Researcher: The binder covers a helical surface of the cell division protein ZapA from Sphingobacteriales bacterium UPWRP_1, where hydrophobic side chains lie between acidic ones.

The target sequence is: MPATTGKTELMEHGREKDIKIIIADRTYRIKVLPEDEERVNLAAKIIKHRMREMQDMYGAKDKYDYLAMAALTICVDLLEKQEQIEKDNQETGNKLTQLDEILADFISKQ

The starting nanobody, numbered sequentially along its chain, is: QVQLQESGGGLVQAGGSLRLSCAASGSISSSWGMGWYRQAPGKQREFVAISALFGENYAGSVKGRFTISRDNAKNTVYLQMNSLEPEDTAVYYCNVKGAGVNYWGQGTQVTVSA

Structure prediction before any mutation:
């Protein structure tokens, strides 16, 4: 089987790059594809901003506490947005069905 | 975008009580903080209290006298102010912050007479 499986080592390894991100005053080196670099940098910035917000609200805690608080608030926000998207999708579907029924009724009376 | 409307300010005698309310219009997250700052004439705006996901926090000068509470269903935060002192006289501002946003109300005047 001369499949391409495992034959793209150079392309995959040659495309990845090392970047540095800082979270809770610690530097991490991670490997990313170039197209993902901006997203990962933004994610690190969001974590930093959320940690700072927790510090502003609560003060007198250590960085582990702020990191845990940041993670929880990010997850709560994610779950709330996911729930709202699901609700909006259902409402849009209902409105499209309503419009379709109105149009069908109008056409039938021609 | 969030708009904040304070109410409940006014004139009260020392030792008295007031309850401030701040209603937020628009969508806010349960993970965001809602709270109060105040500014007396000629002074910098100072933190009073905040209610957020991990509980409440108070400035030392109001701890034990002021109580913050929050009704997430109504997007409303309240500040119960007891044992008021003339030093509590200020414009009280509602503040909502979190996830990179920071909203302020227009303020409500609280005046405590001796």
């Amino acid at each position: 089987m001369p499949a391409t499986t495992g034959k793209t080592e150079l392309m995959e390894h040659g495309r990845e790059k090392d970047i540095k991100i800082i979270i809770a005053d610690r530097t991490y080196r991670i490997k990313v594809l170039p197209e993902d670099e901006e997203r990962v940098n933004l994610a690190a910035k969001i974590i930093k901003h959320r940690m700072r917000e927790m510090q502003d609200m609560y003060g007198a805690k250590d960085k582990y506490d702020y990191l845990a608080m940041a993670a929880l608030t990010i997850c709560v926000d994610l779950l709330e947005k996911q729930e709202q998207i699901e609700k909006d999708n259902q409402e849009t579907g209902n409105k499209l069905t309503q419009l379709d029924e109105i149009l069908a009724d109008f056409i039938s009376k021609q | 975008q969030v708009q904040l409307q304070e109410s409940g300010g006014g004139l009260v005698q020392a030792g008295g009580s007031l309850r401030l309310s701040c209603a937020a219009s628009g969508s806010i997250s349960s993970s965001w903080g809602m709270g109060w700052y105040r500014q007396a004439p000629g002074k910098q705006r100072e933190f009073v209290a905040i209610s957020a996901l991990f509980g409440e926090n108070y400035a030392g000068s109001v701890k034990g006298r002021f109580t913050i509470s929050r009704d997430n269903a109504k997007n409303t935060v309240y500040l119960q102010m007891n044992s008021l002192e003339p030093e509590d006289t200020a414009v009280y501002y509602c503040n909502v912050k979190g996830a990179g946003v920071n909203y302020w109300g227009q303020g409500t005047q609280v005046t405590v007479s001796a």

How do they meet?

Modeller: All structures and binding outcomes here come from computation, not experiment. The binder's CDR1 serines hydrogen-bond to target D77 and E80. CDR2 covers target M54, M57, Y58, M69 and L72, while the CDR3 backbone bonds to target E53.

Researcher: What does S29T/S30Y/F54E do?

Modeller: The modelled interaction gets much weaker, and the binder has no reliable placement. Binder S29 and S30 bonded to target E80, and F54 lay against target M54, Y58, M69 and L72. A charge in that hydrophobic patch is plausibly costly, though three replacements share the result.

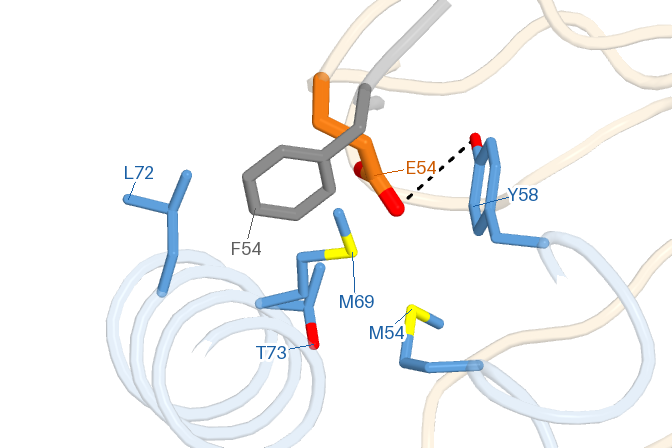
F54E near target M54, Y58, M69 and L72, with the old side chain gray, the new one orange and target residues blue. Here and below, any dashes link polar atoms that lie close in one sampled model; the description keeps to bonds found in a majority of the models.

Researcher: And G98R, in CDR3?

Modeller: Predicted strength stays about the same. The glycine only grazed target E53, whereas arginine forms a salt bridge with target E80. The binder shifts, its W32 gaining hydrophobic contacts while S29 and S30 lose hydrogen bonds, so the changes may cancel. The starting design stays.

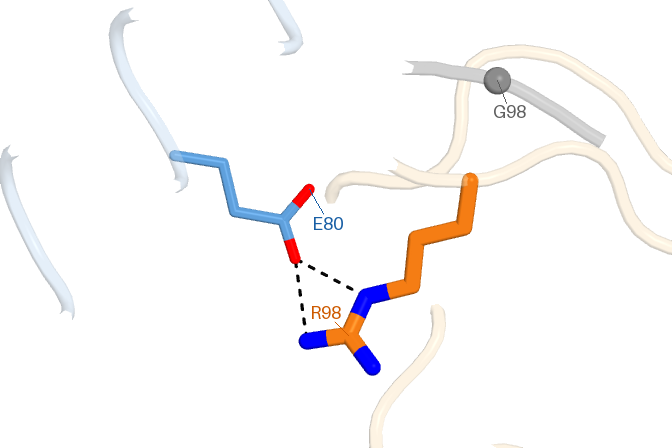
G98R and target E80, with the old binder laid onto the new pose.

Researcher: What about A52T/F54Q/G98S?

Modeller: This variant has a much weaker modelled interaction and no dependable pose. Binder A52 touched target Y58, and G98 contributed little contact. Polar glutamine may suit the hydrophobic site of F54 poorly, but its effect is not isolated.

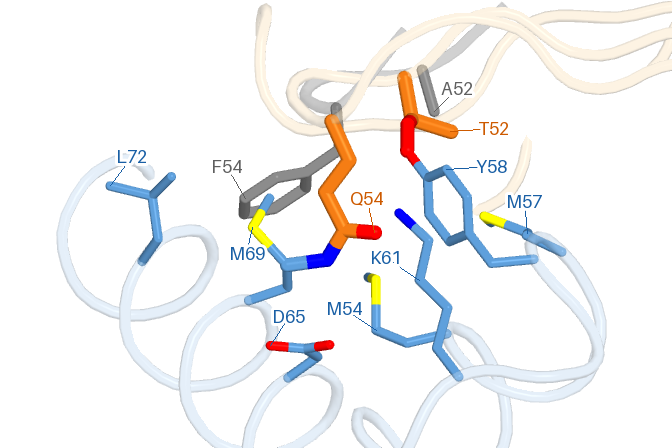
F54Q and A52T near target M54, M57, Y58 and M69.

Researcher: How does L53I/G55D/A99H fare?

Modeller: The modelled interaction weakens, leaving the pose uncertain. Binder L53 rested against target L72, and the backbones of G55 and A99 bonded to target Y58 and E53. Any of the three replacements could be responsible.

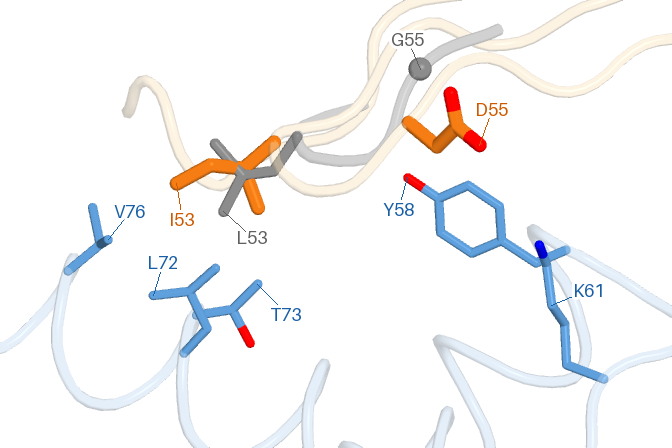
L53I and G55D near target Y58, K61 and L72.

Researcher: And S29N/S31A/I50L?

Modeller: It is weaker in the model, with no settled placement. Binder S29 and S31 both bonded to target D77, and I50 touched target M57. Alanine lacks the hydroxyl for such a bond, which may contribute.

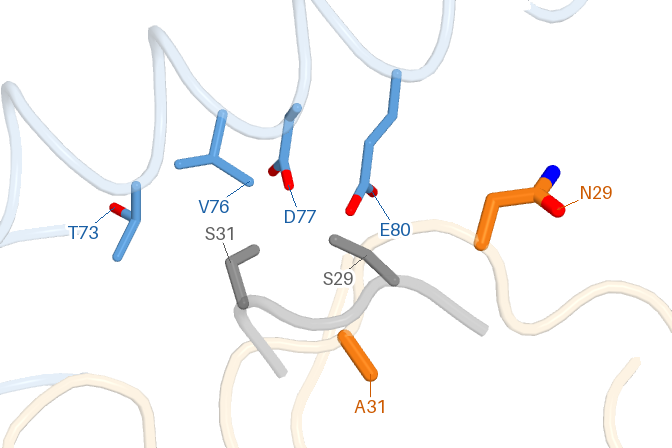
S29N and S31A near target D77 and E80, with the variant laid onto the earlier design's pose.

Researcher: What happens with A52Y?

Modeller: The modelled interaction gets weaker. The binder's small alanine sat against target Y58, and with tyrosine no trustworthy pose emerges. I infer that the ring is too bulky there.

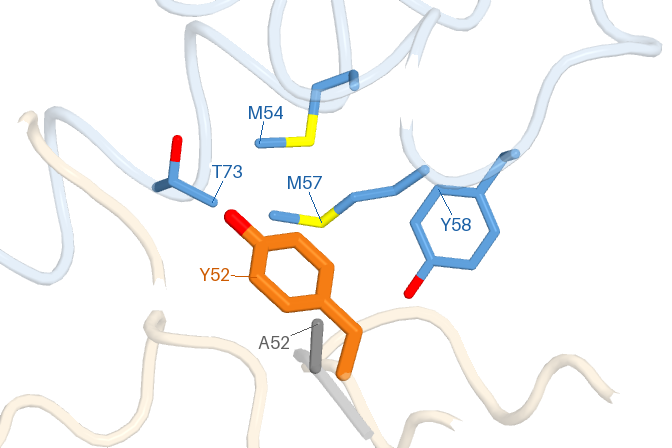
A52Y near target M54, M57 and Y58.

Researcher: How about I50R/F54Y/N57S?

Modeller: Predicted binding weakens, and the placement is unresolved. Binder I50 touched target M57, N57 bonded to that residue's backbone, and F54 occupied the hydrophobic patch. A charge and a ring hydroxyl may both fit poorly here, but their effects cannot be separated.

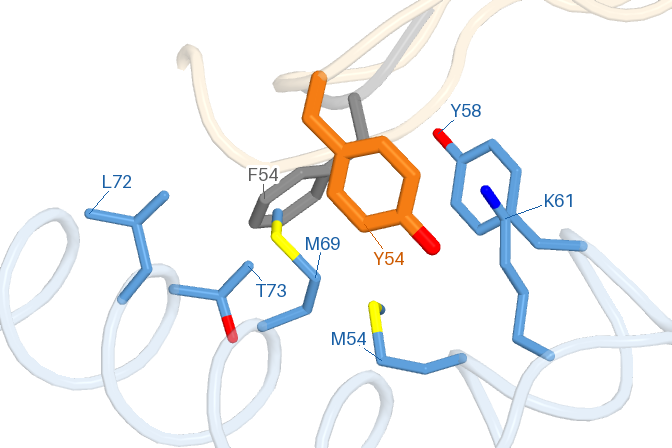
F54Y near target M54, Y58, M69 and L72.

Researcher: What does G100L do?

Modeller: The modelled interaction gets stronger, making this the best design so far. Glycine offered a backbone bond to target E53, while leucine brings a hydrophobic side chain against target I46. The binder shifts: S31 bonds to target E80, W32 bonds to target D77 and framework F47 meets target M57, while S29 and S30 lose bonds. The gain may reflect both the leucine contact and the repositioning.

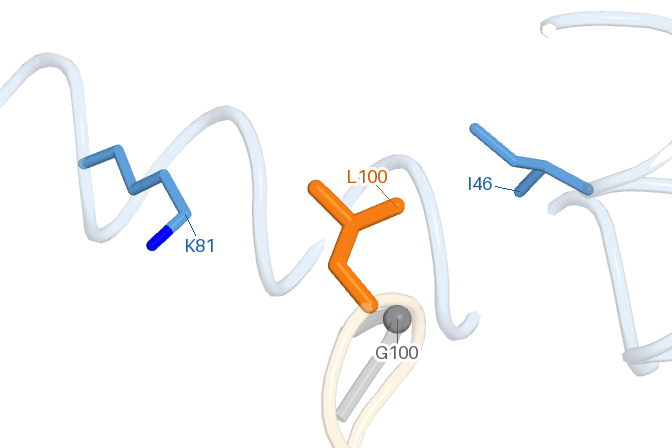
G100L with target I46 and K81, the old binder laid onto the new pose.

Researcher: With L100 carried forward, what about S31A?

Modeller: The modelled interaction becomes much weaker. The serine bonded to target E80, but alanine holds no consistent contact. Binder W32 also loses its bond to target D77, despite gaining contacts elsewhere. The hydroxyl seems to help anchor CDR1.

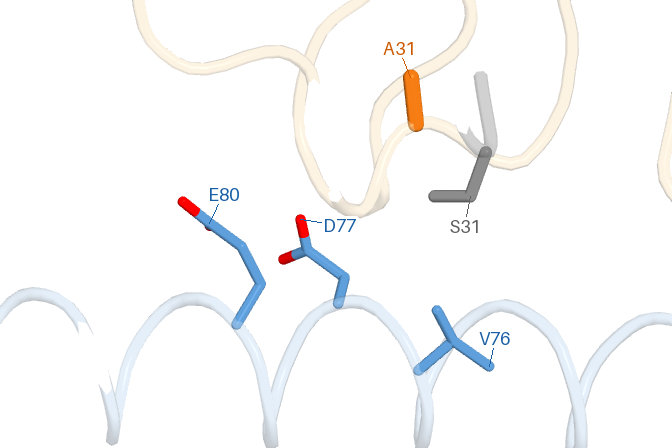
S31A near target V76, D77 and E80.

Researcher: And G55Y/A99N/N102D?

Modeller: This gives a much stronger modelled interaction and becomes the best design so far. Binder G55 made only a backbone bond to target Y58. Tyrosine lies against target E53, M54, M57 and Y58 and hydrogen-bonds to E53, suiting a partly hydrophobic, partly charged site. Binder A99 sat by target I74 and D77, whereas N99 touches target I46 and bonds to R50. Position 102 stays marginal. The pose shifts too, restoring the bonds from binder S30 to target E80, so no single replacement can take the credit.

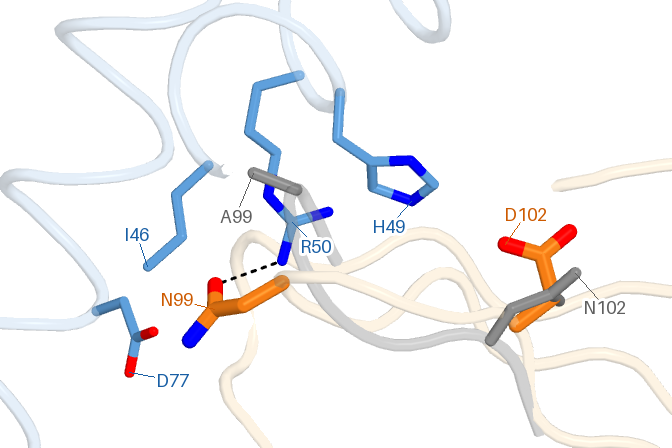
A99N and N102D with target I46, H49, R50 and D77, the old binder laid onto the new pose.

Researcher: Keeping those three, what does S31N do?

Modeller: It weakens the modelled interaction. In the current pose, binder S31 bonds to the backbone of target T73 and nestles against T73 and V76. Asparagine keeps the bond but loses the snug T73 contact, and binder W32 loses its bond to target D77. A new bond from binder D102 to target H49 apparently does not compensate.

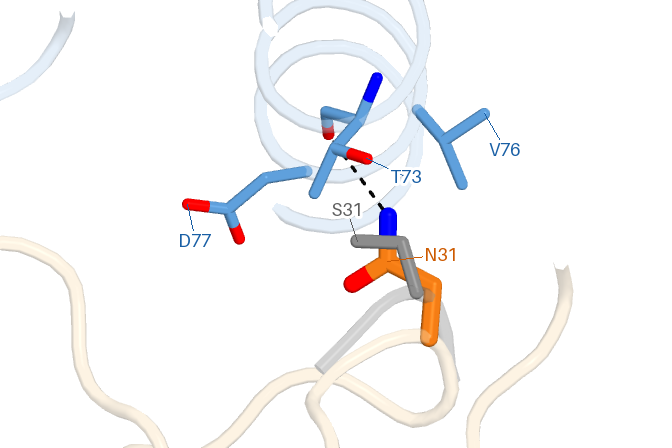
S31N near target T73, V76 and D77.

Researcher: What about F54Y/G98L/N99I?

Modeller: Predicted binding is much weaker, with no credible pose. Binder F54 lay against target M69, L72 and V76, the G98 backbone bonded to target H49, and N99 bonded to target R50. Isoleucine's side chain cannot make that last bond, though the other replacements may matter as much.

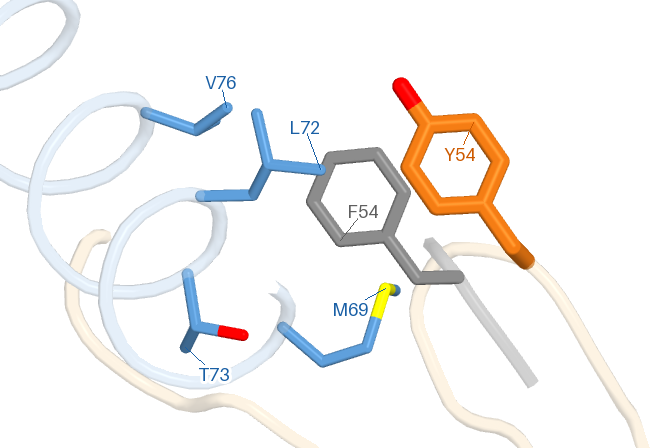
F54Y near target M69, L72 and V76, with the variant laid onto the earlier design's pose.

Researcher: How does G98R fare in this background?

Modeller: Here the modelled interaction gets much weaker, and the placement becomes unreliable. Binder G98 now bonds through its backbone to target H49. Arginine was tolerated in the starting design, so perhaps the repositioned loop leaves it no room or brings it too near the positive target R50.

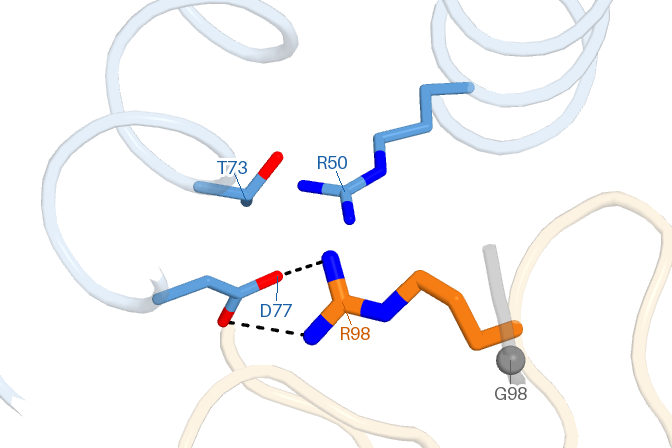
G98R near target R50, T73 and D77.

Researcher: And S31T?

Modeller: The modelled interaction is weaker. Threonine still touches target V76 but loses serine's bond to the T73 backbone. Binder W32 also loses target D77, and L53 loses V76. A hydroxyl alone seems insufficient, and the added methyl may crowd the site.

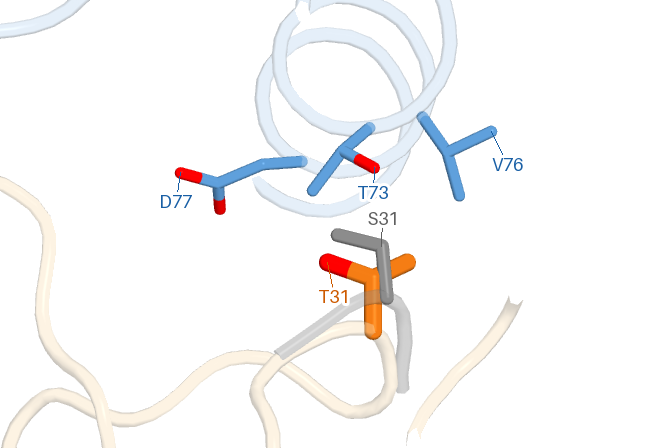
S31T near target T73, V76 and D77.

Researcher: What comes of S29P/S31H/Y55F?

Modeller: A much weaker modelled interaction, without a dependable pose. Proline removes the binder hydroxyl near target E80, histidine enlarges the residue against target T73, and phenylalanine removes the hydroxyl suited to target E53. Each is a plausible cost.

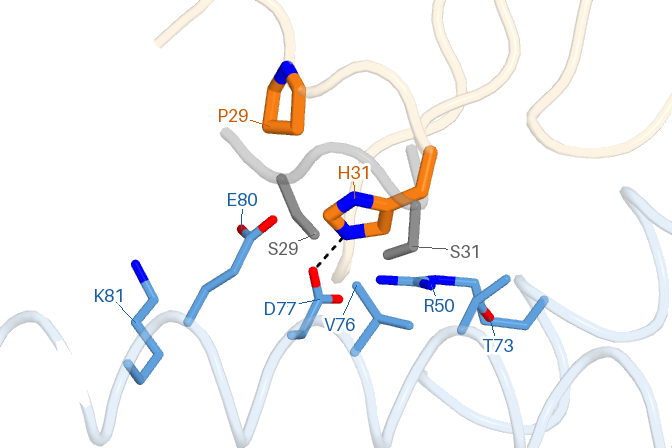
S31H and S29P near target T73, V76, D77 and E80.

Researcher: What about N99T?

Modeller: The interaction weakens in the model. Threonine keeps the contact with target I46 but loses asparagine's bond to target R50, although the binder's G98 backbone gains one to R50. The longer amide probably reaches that arginine better.

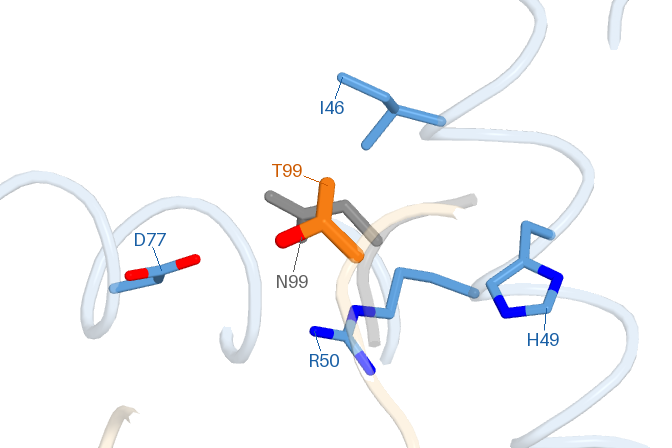
N99T near target I46, H49 and R50.

Researcher: And S27A?

Modeller: The modelled interaction is essentially unchanged. Serine and alanine both only brush target K81, so this CDR1 position seems peripheral. The serine stays.

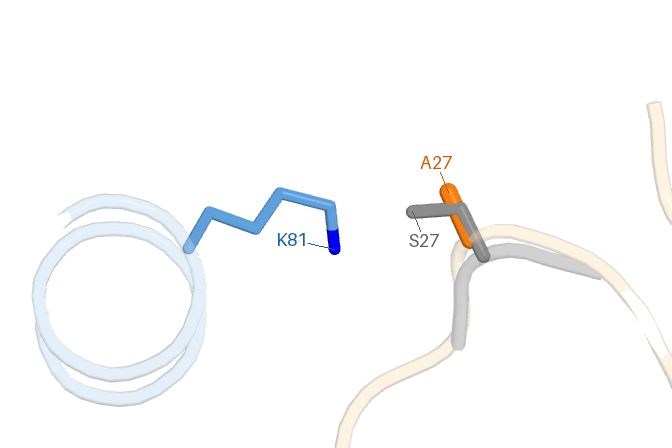
S27A beside target K81.

Researcher: Which design is best overall?

Modeller: The one carrying G55Y/A99N/G100L/N102D. Its modelled interaction is much stronger than the starting design's, though the predicted interface is only moderately confident.

Its sequence is: QVQLQESGGGLVQAGGSLRLSCAASGSISSSWGMGWYRQAPGKQREFVAISALFYENYAGSVKGRFTISRDNAKNTVYLQMNSLEPEDTAVYYCNVKGNLVDYWGQGTQVTVSA

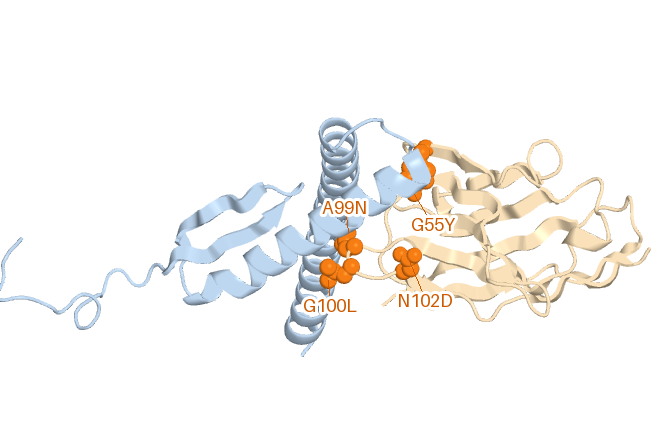
The whole final complex, target pale blue and binder pale orange, with side chains that differ from the start as orange spheres.

Researcher: What does this target want from a binder?

Modeller: The predictions favor hydrophobic contacts bordered by well-placed hydrogen bonds. In CDR1, serines 29 and 30 meet target E80, a small serine at 31 fits against T73, and W32 bonds to D77. In CDR2, F54 covers target M69, L72 and V76, and Y55 spans E53 to Y58, though neither is tested alone. In CDR3, an amide at 99 reaches target R50, and leucine at 100 covers L42, K45 and I46.

They disfavor alanine, asparagine or threonine at binder position 31, a bulky ring at 52, threonine at 99, and arginine at 98 in the final design. More polar replacements of F54 also look risky, although that evidence comes only from combined variants.